# Editing a nanobody against ribosomal protein uS17

The surface this nanobody covers is built mostly from β-strands, with exposed valines lying among arginines and lysines. It belongs to small ribosomal subunit protein uS17 from the Parcubacteria group.

Target sequence: MNSENGKVKYHRQLRGVVVSDKMQKTIVVAVSSYKKHSKYQKYFKLTKRFKVHDPDGKYHVGDRVIIKESRPLSKEKRWVVVGSSGSENK

Starting nanobody: QVQLVESGGGLVQPGRSLRLSCAASGYSISDDYVAWYRQAPGKQRELVASILDDELIYYADSVKGRFTISRDNGKNTVYLQMNSLKPEDTAVYYCNVDFGDYWGQGTQVTVSS

Co-folded model of the target and the binder:
Amino acid sequence: MNSENGKVKYHRQLRGVVVSDKMQKTIVVAVSSYKKHSKYQKYFKLTKRFKVHDPDGKYHVGDRVIIKESRPLSKEKRWVVVGSSGSENK
Amino acid sequence: QVQLVESGGGLVQPGRSLRLSCAASGYSISDDYVAWYRQAPGKQRELVASILDDELIYYADSVKGRFTISRDNGKNTVYLQMNSLKPEDTAVYYCNVDFGDYWGQGTQVTVSS
């Protein structure tokens, strides 16, 4: 995915789970993907952790969320939570 | 196909212990985010404990110091050790994983004097 340098019109959105909420206005979100290796037809799991801005303190560990890339809010924080990722009941 | 099977529930007296197991099949539970939830009759389901990697472990305040979550990658299983059980711990316990948002069918825990 190529981003335009210096332009903030393009925002990737990712779906993940909150794995830490112990920081003020910041959650840690784990985003996992499974990729199939075309040659061997095996799946690989890739998990990345993101520090995500949650200005209202609204999300807690276990919540599934959608995050989007944003302008840097701090040195380490380039993501913001935009909502829940369609959690459901049985 | 991915399946999660909880086991280890039962009827016990207050102060006793149980160990719940969440055994996965159809994929490797290693390195996945795994959570234990519980739901008592008439109440909303609540997060009890969760684990991601060996460094990110969470416990609800109501169970801190009494419950321990762990995993055994060799058995593709995540455990919830529940010590010093109280009547308020009575619920159906479910495990849930981030991969595909699968849930098990639950195991009943009843703590009764």

Every structure and every change in binding described here was predicted by a computational model, and none was measured. Numbering is sequential along each chain, not Kabat or IMGT. Target residues are labelled as such, and all others belong to the nanobody. Each variant was built on and compared with the current lead, the best design up to that point.

## 1. L52Q

With L52Q in CDR2, predicted affinity decreased. The edit replaced a hydrophobic side chain with a polar amide, but the model could place neither the starting design nor this variant reliably, so no contact explained the drop.

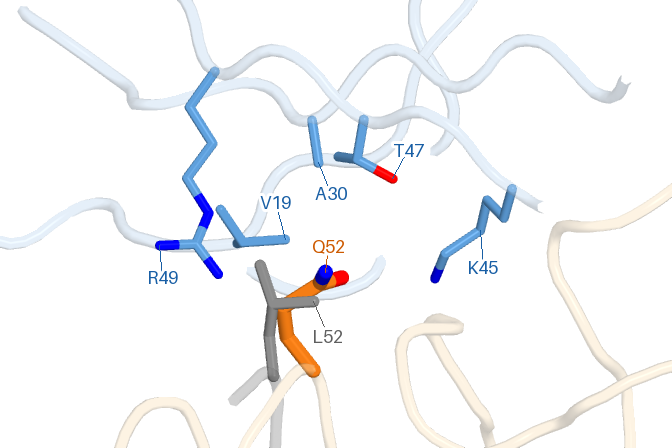
L52Q near target V19, T47 and R49, with the old side chain in gray, the new one in orange and target residues in blue. Only one of the repeated predictions is pictured each time, with dashes for its possible hydrogen bonds; a bond that most other predictions lack is treated as absent in the text.

## 2. Y27G + L52I

Y27G + L52I was less likely to bind, by the model. It removed a CDR1 ring and moved the branch point of a CDR2 side chain. The pose remained uncertain and offered no explanation.

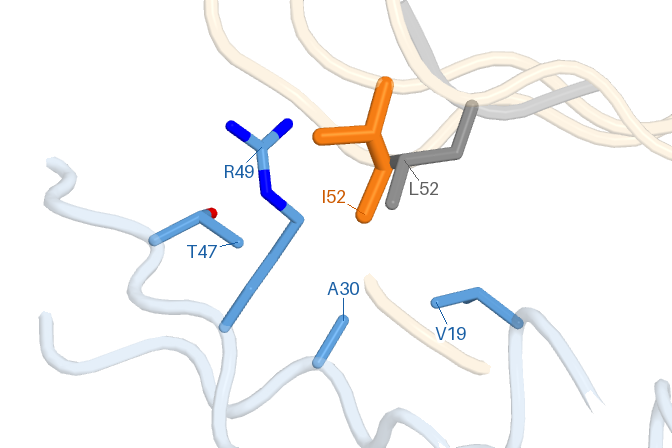
L52I with target V19, A30, T47 and R49.

## 3. Y33G + L56G + V97P

Y33G + L56G + V97P, one edit in each CDR, lowered predicted affinity. Glycine offers no side chain for packing and proline restricts the backbone, but without a trustworthy pose these were only possible causes. The starting design remained the current lead.

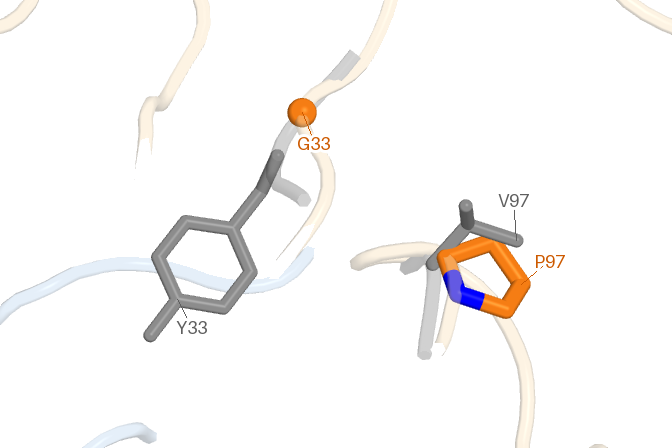
Y33G and V97P, with the old binder laid onto the new pose and no target residue close enough to draw.

## 4. L56Y + D98Y

Predicted affinity increased sharply with L56Y + D98Y, and a well-defined pose emerged. Y56 in CDR2 lay against target V19, S20, V28 and R49, while Y98 in CDR3 rested on target V17 and R64.

Tyrosine plausibly suited both spots because its ring can cover valines and the aliphatic stem of an arginine while its hydroxyl tolerates water. This variant could not divide the credit between the edits, and both went into the current lead.

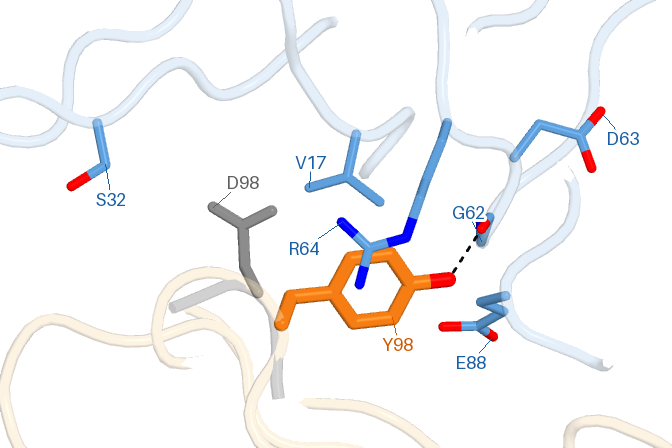
D98Y among target residues including V17, G62 and R64.

## 5. S28D

S28D left predicted affinity essentially unchanged. In CDR1, S28 had only grazed target K45, whereas D28 made a backbone hydrogen bond to it, and D31 gained a salt bridge to target R49. The added carboxylate itself found no partner, and the edit was not kept.

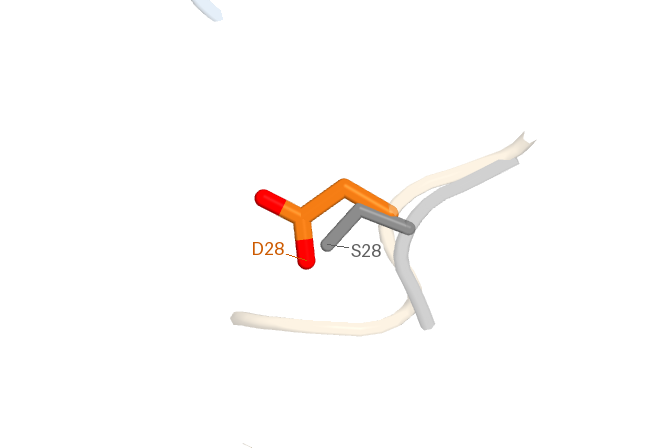
S28D, with no target residue near enough to be shown.

## 6. F99A

F99A made the nanobody more likely to bind, by the model. The CDR3 phenylalanine had pressed against target A30, V31, S32 and T47, while the alanine touched only target K45.

The new contacts elsewhere were all in CDR1. Y27 hydrogen-bonded to target Y34, S28 made a backbone hydrogen bond to target K45, and D31 settled against target T47. The ring, as it was then placed, may have kept CDR1 from seating. F99A joined the current lead.

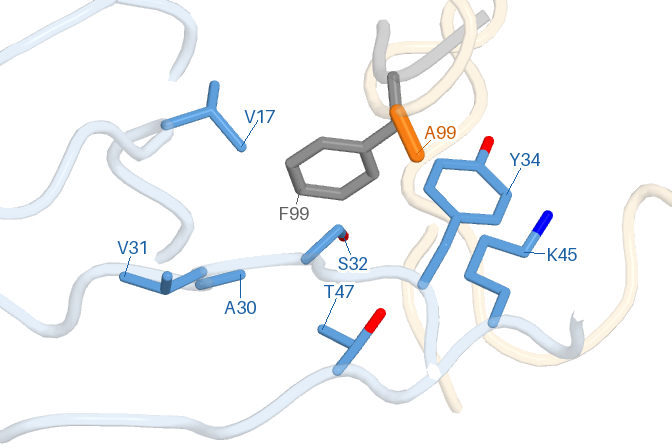
F99A with target A30, V31, S32, K45 and T47.

## 7. Y27I + D101G

The model predicted weaker binding for Y27I + D101G. Y27 had hydrogen-bonded to target Y34 and K45, which an isoleucine side chain cannot do, and I27 merely brushed target Y34. Position 101 in CDR3 had no lasting contact either way. D31 lost its packing and a hydrogen bond at target T47, along with its salt bridge to target R49. New contacts from Y37 and W103 to target E88 apparently did not compensate.

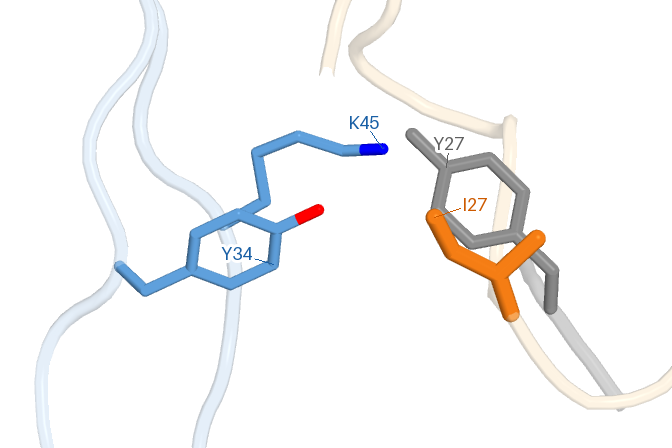
Y27I beside target Y34 and K45.

## 8. D32Q + L52D + D101E

D32Q + L52D + D101E was much less likely to bind, by the model, and no longer docked convincingly. In the current lead, D32 in CDR1 formed a salt bridge with target K45, and L52 lay on target V19 and R49. Neutralizing the first and placing a charge beside a valine were both plausible causes.

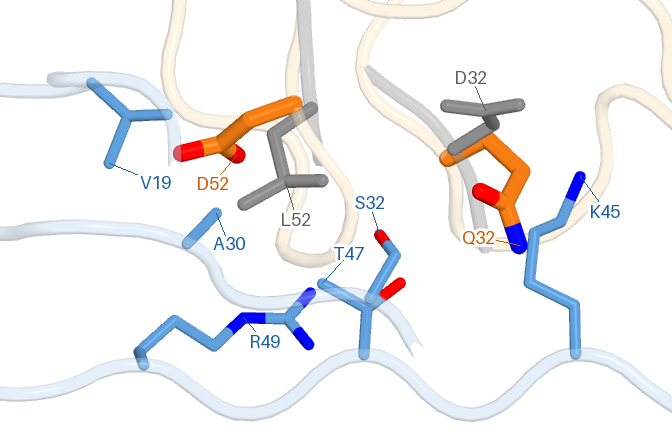
L52D and D32Q laid onto the earlier design's pose, near target V19, K45 and R49.

## 9. Y98D

Y98D on its own caused a large decrease in predicted affinity. The tyrosine had covered target G16, V17 and R64 and hydrogen-bonded to the backbone of target G16. Aspartate still touched target V17 and formed a salt bridge with target R64, but let go of target G16. Y27, S28 and S30 each lost a hydrogen bond as well.

This single edit isolated the value of Y98. Its broad ring and hydroxyl were apparently worth more here than a complementary charge.

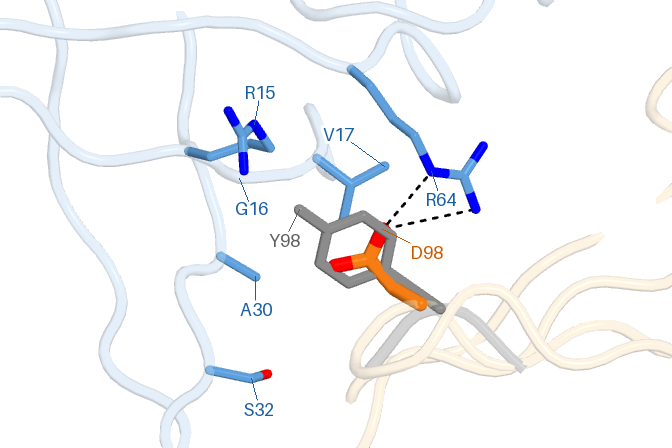
Y98D with target G16, V17 and R64.

## 10. Y27F + D31L + Y98R

Predicted affinity fell steeply with Y27F + D31L + Y98R. Lacking a hydroxyl, F27 lost the hydrogen bonds to target Y34 and K45. L31 kept a backbone hydrogen bond to target T47 but could not pair with target R49. R98 touched target V17 and reached the backbone of target G62, yet brought a positive charge close to target R64. Any of the three could have contributed.

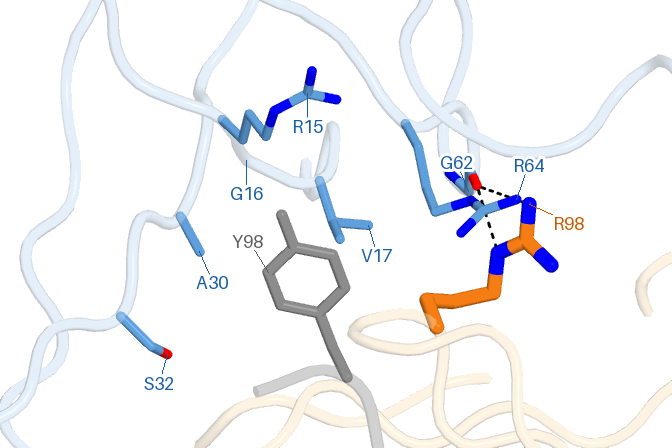
Y98R near target V17, G62 and R64.

## 11. S30R + Y56F + Y98G

For S30R + Y56F + Y98G, predicted affinity decreased. F56 kept the tyrosine's contacts with target V19, S20 and V28, suggesting that the ring did that packing. The losses lay elsewhere: R30 gave up the serine's backbone hydrogen bond to target K45, and G98 traded all the tyrosine's contacts for a backbone hydrogen bond to target R64.

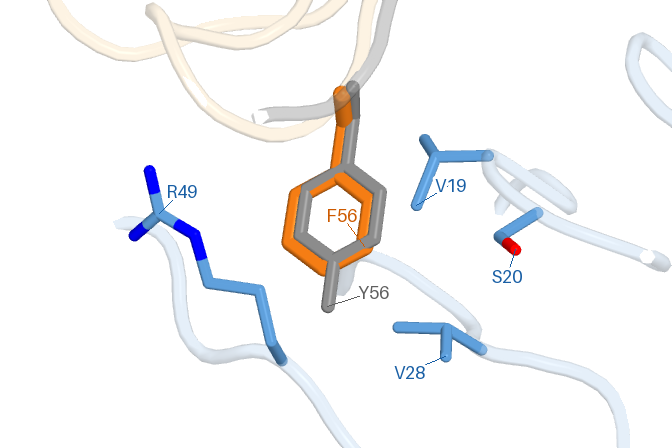
Y56F against target V19, S20, V28 and R49.

## 12. D54E + Y58H + Y98D

By the model, D54E + Y58H + Y98D was less likely to bind. In CDR2, position 54 stayed clear of the target, and H58 rested on target V61 as Y58 had. D98 formed salt bridges with both target R15 and R64 but again lost target G16, while D31 lost its bridge to target R49. The contacts did not explain why this drop was smaller than for Y98D alone.

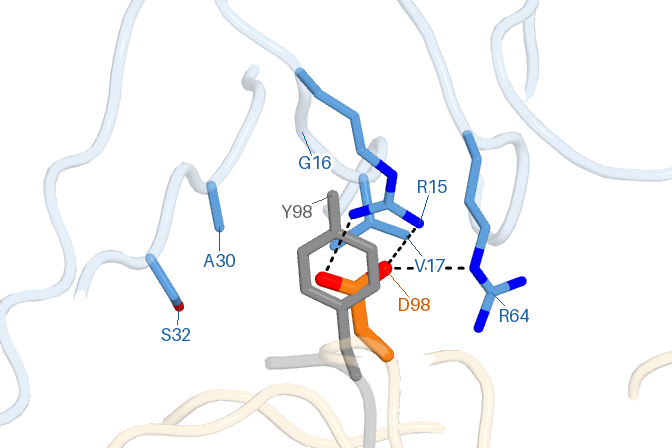
Y98D with target R15, V17 and R64.

## 13. D31Q + Y58F + G100A

D31Q + Y58F + G100A reduced predicted affinity. F58 preserved the contact with target V61, and A100 lost only a glancing touch on target Y34. Position 31 changed most. The aspartate had packed on target T47, hydrogen-bonded to its backbone and paired with target R49, whereas glutamine retained just one backbone hydrogen bond. That made the lost carboxylate the likeliest cause.

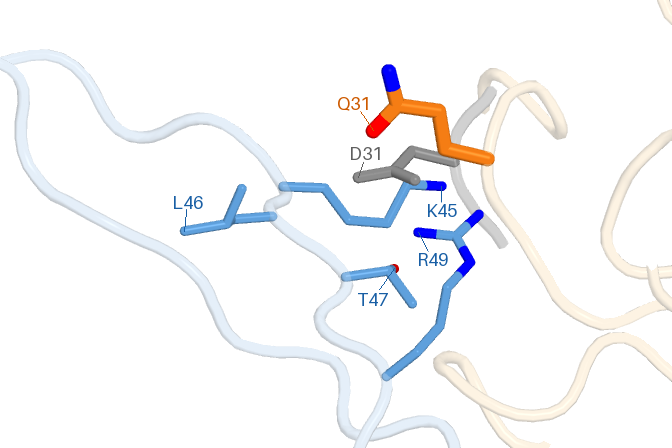
D31Q next to target K45, T47 and R49.

## 14. S30K + Y56L + Y98H

A large drop in predicted affinity followed S30K + Y56L + Y98H. K30, like R30 earlier, lost the backbone hydrogen bond to target K45, perhaps through charge repulsion. L56 touched target V19 and R49 but no longer target S20 or V28. H98 packed on target V17 and R64 and hydrogen-bonded to the latter, though the smaller ring missed target G16.

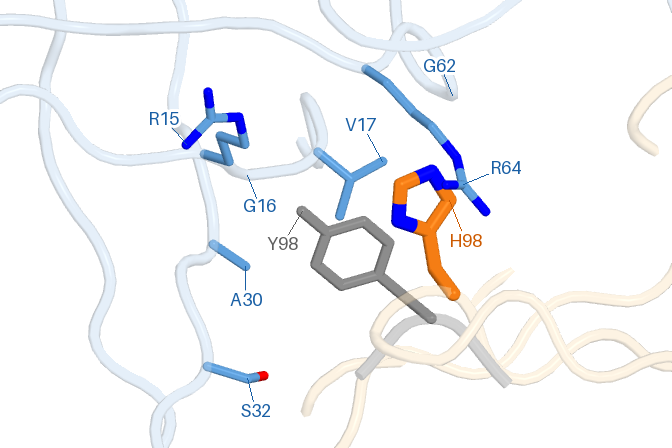
Y98H with target G16, V17 and R64.

## 15. Y33R + Y56D + A99T

Y33R + Y56D + A99T was far less likely to bind, by the model, which found no dependable pose. Y33 had covered target V17 and V19, Y56 target V19, S20 and V28, and A99 target K45. Replacing both rings with charged groups probably stripped the valine patch of its nonpolar partners.

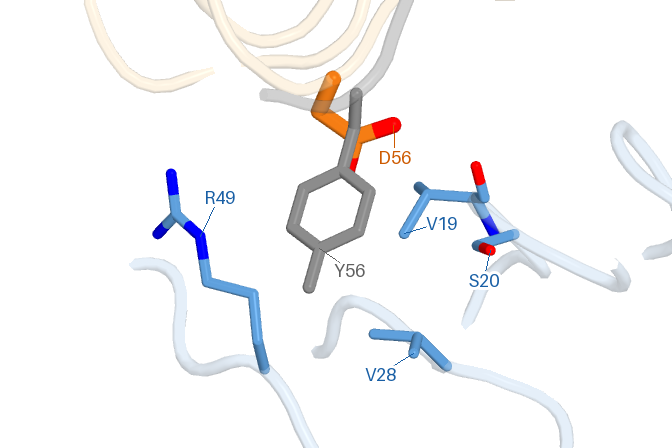
Y56D laid onto the earlier design's pose, beside target V19, S20, V28 and R49.

## 16. S30Y + Y33R

With S30Y + Y33R, predicted affinity decreased greatly and the pose was again unresolved. Arginine is a poor match for target V17 and V19, and both variants carrying it at position 33 lost their pose. A bulky Y30 could also have disturbed the backbone hydrogen bond to target K45.

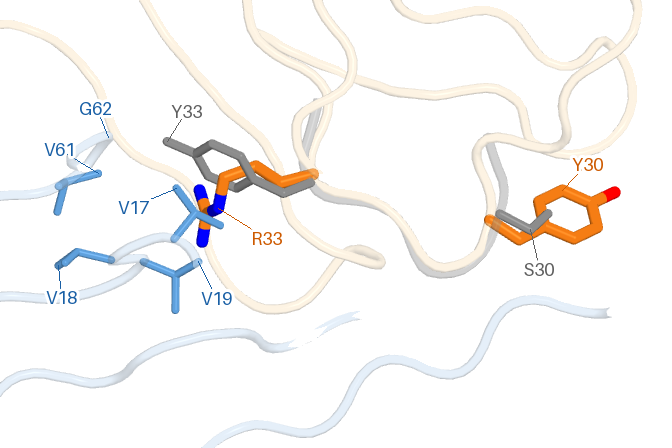
Y33R and S30Y laid onto the earlier design's pose, near target V17, V19 and G62.

## 17. Y33W + Y58H + A99F

Predicted affinity increased with Y33W + Y58H + A99F. The larger W33 ring kept target V17 and V19 and extended to target G62, while H58 stayed on target V61. Where A99 had touched only target K45, F99 also lay along target S32, S33 and Y34. Y27 lost its hydrogen bond to target Y34.

Phenylalanine had returned in a different position from the one it held before variant 6, away from target A30 and T47. Its value therefore seemed to depend on where the ring sat. No edit could be credited alone, and all three entered the current lead.

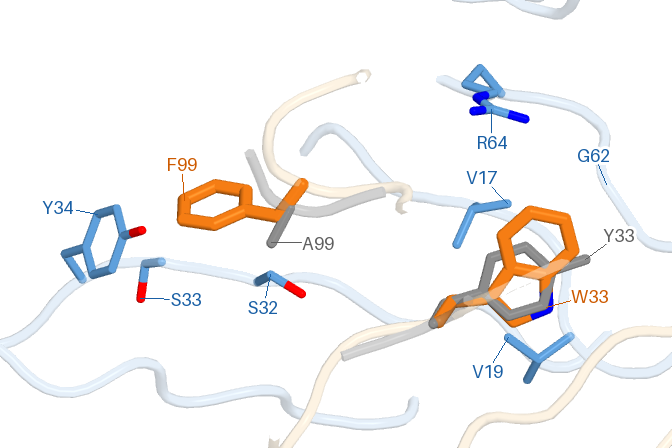
Y33W and A99F with target V17, V19, S32, S33, Y34 and G62.

## 18. I57L + F99I

I57L + F99I made binding less likely, by the model. I57 in CDR2 had only skimmed target K22, and L57 made no lasting contact. I99 touched the same four target residues as F99, so the local contacts explained little. The clearer losses were Y27's hydrogen bond to target K45 and D31's packing on target T47 and salt bridge to target R49.

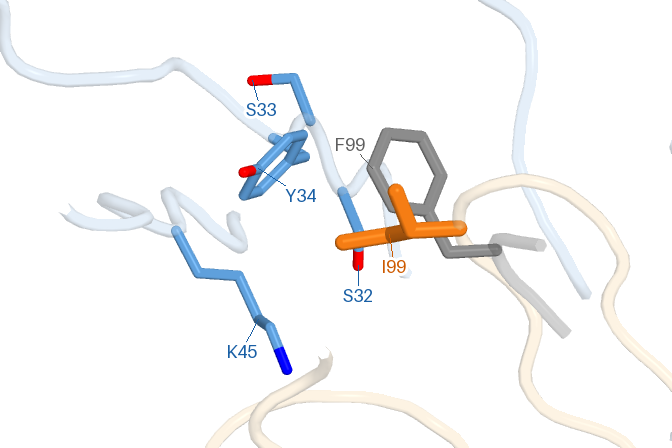
F99I alongside target S32, S33, Y34 and K45.

## 19. L52W + D101Q

L52W + D101Q produced a steep decrease in predicted affinity. Tryptophan added target A30 and T47 to the leucine's contacts with target V19 and R49, but S28, S30 and D31 each lost a hydrogen bond to target K45 or T47. The bulky ring may have displaced CDR1. Q101 also gave up the salt bridge that D101 now made with target R64.

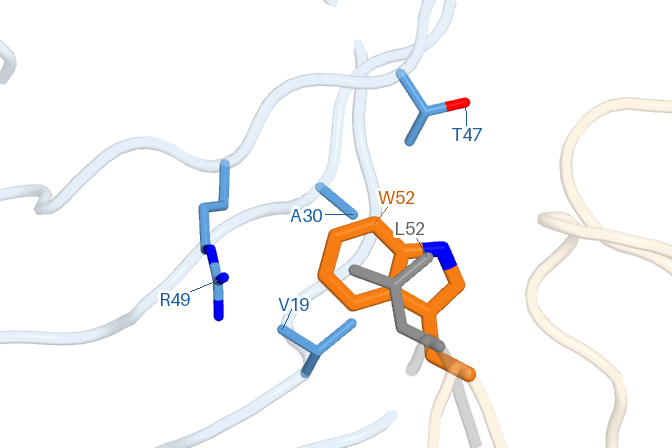
L52W with target V19, A30, T47 and R49.

## What this target wants from a binder

The best design was variant 17, which differed from the start by Y33W + L56Y + Y58H + D98Y. It had a well-defined modelled interface and was far more likely to bind, by the model.

Final nanobody: QVQLVESGGGLVQPGRSLRLSCAASGYSISDDWVAWYRQAPGKQRELVASILDDEYIHYADSVKGRFTISRDNGKNTVYLQMNSLKPEDTAVYYCNVYFGDYWGQGTQVTVSS

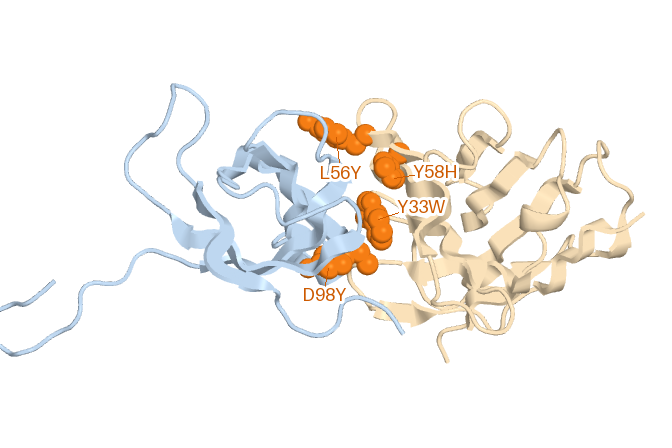
The final complex, with the target in pale blue, the binder in pale orange and side chains that differ from the start as orange spheres.

The predictions favored aromatic rings over the target's valines: W33 on target V17 and V19, Y56 on target V19 and V28, and Y98 on target G16, V17 and R64. Y98 had the most direct support. A medium-sized hydrophobic residue, leucine, suited position 52, while position 58 reached target V61 with any of three rings. Position 99 depended on context, with the final phenylalanine lying along target S32 to Y34.

Around this core, the model favored acids facing basic residues: D31 and D53 with target R49, D32 with target K45, and D101 with target R64. Y27 and the backbone of S28 and S30 added hydrogen bonds to target K45.

The predictions argued against charged residues at 33, 52, 56 and 98, large or basic residues at 30, extra bulk at 52, and removing the Y27 hydroxyl or the D31 carboxylate, although most of that evidence came from combined edits. They favored keeping the aromatic cover and the CDR1 hydrogen bonds together, even over gaining a new salt bridge.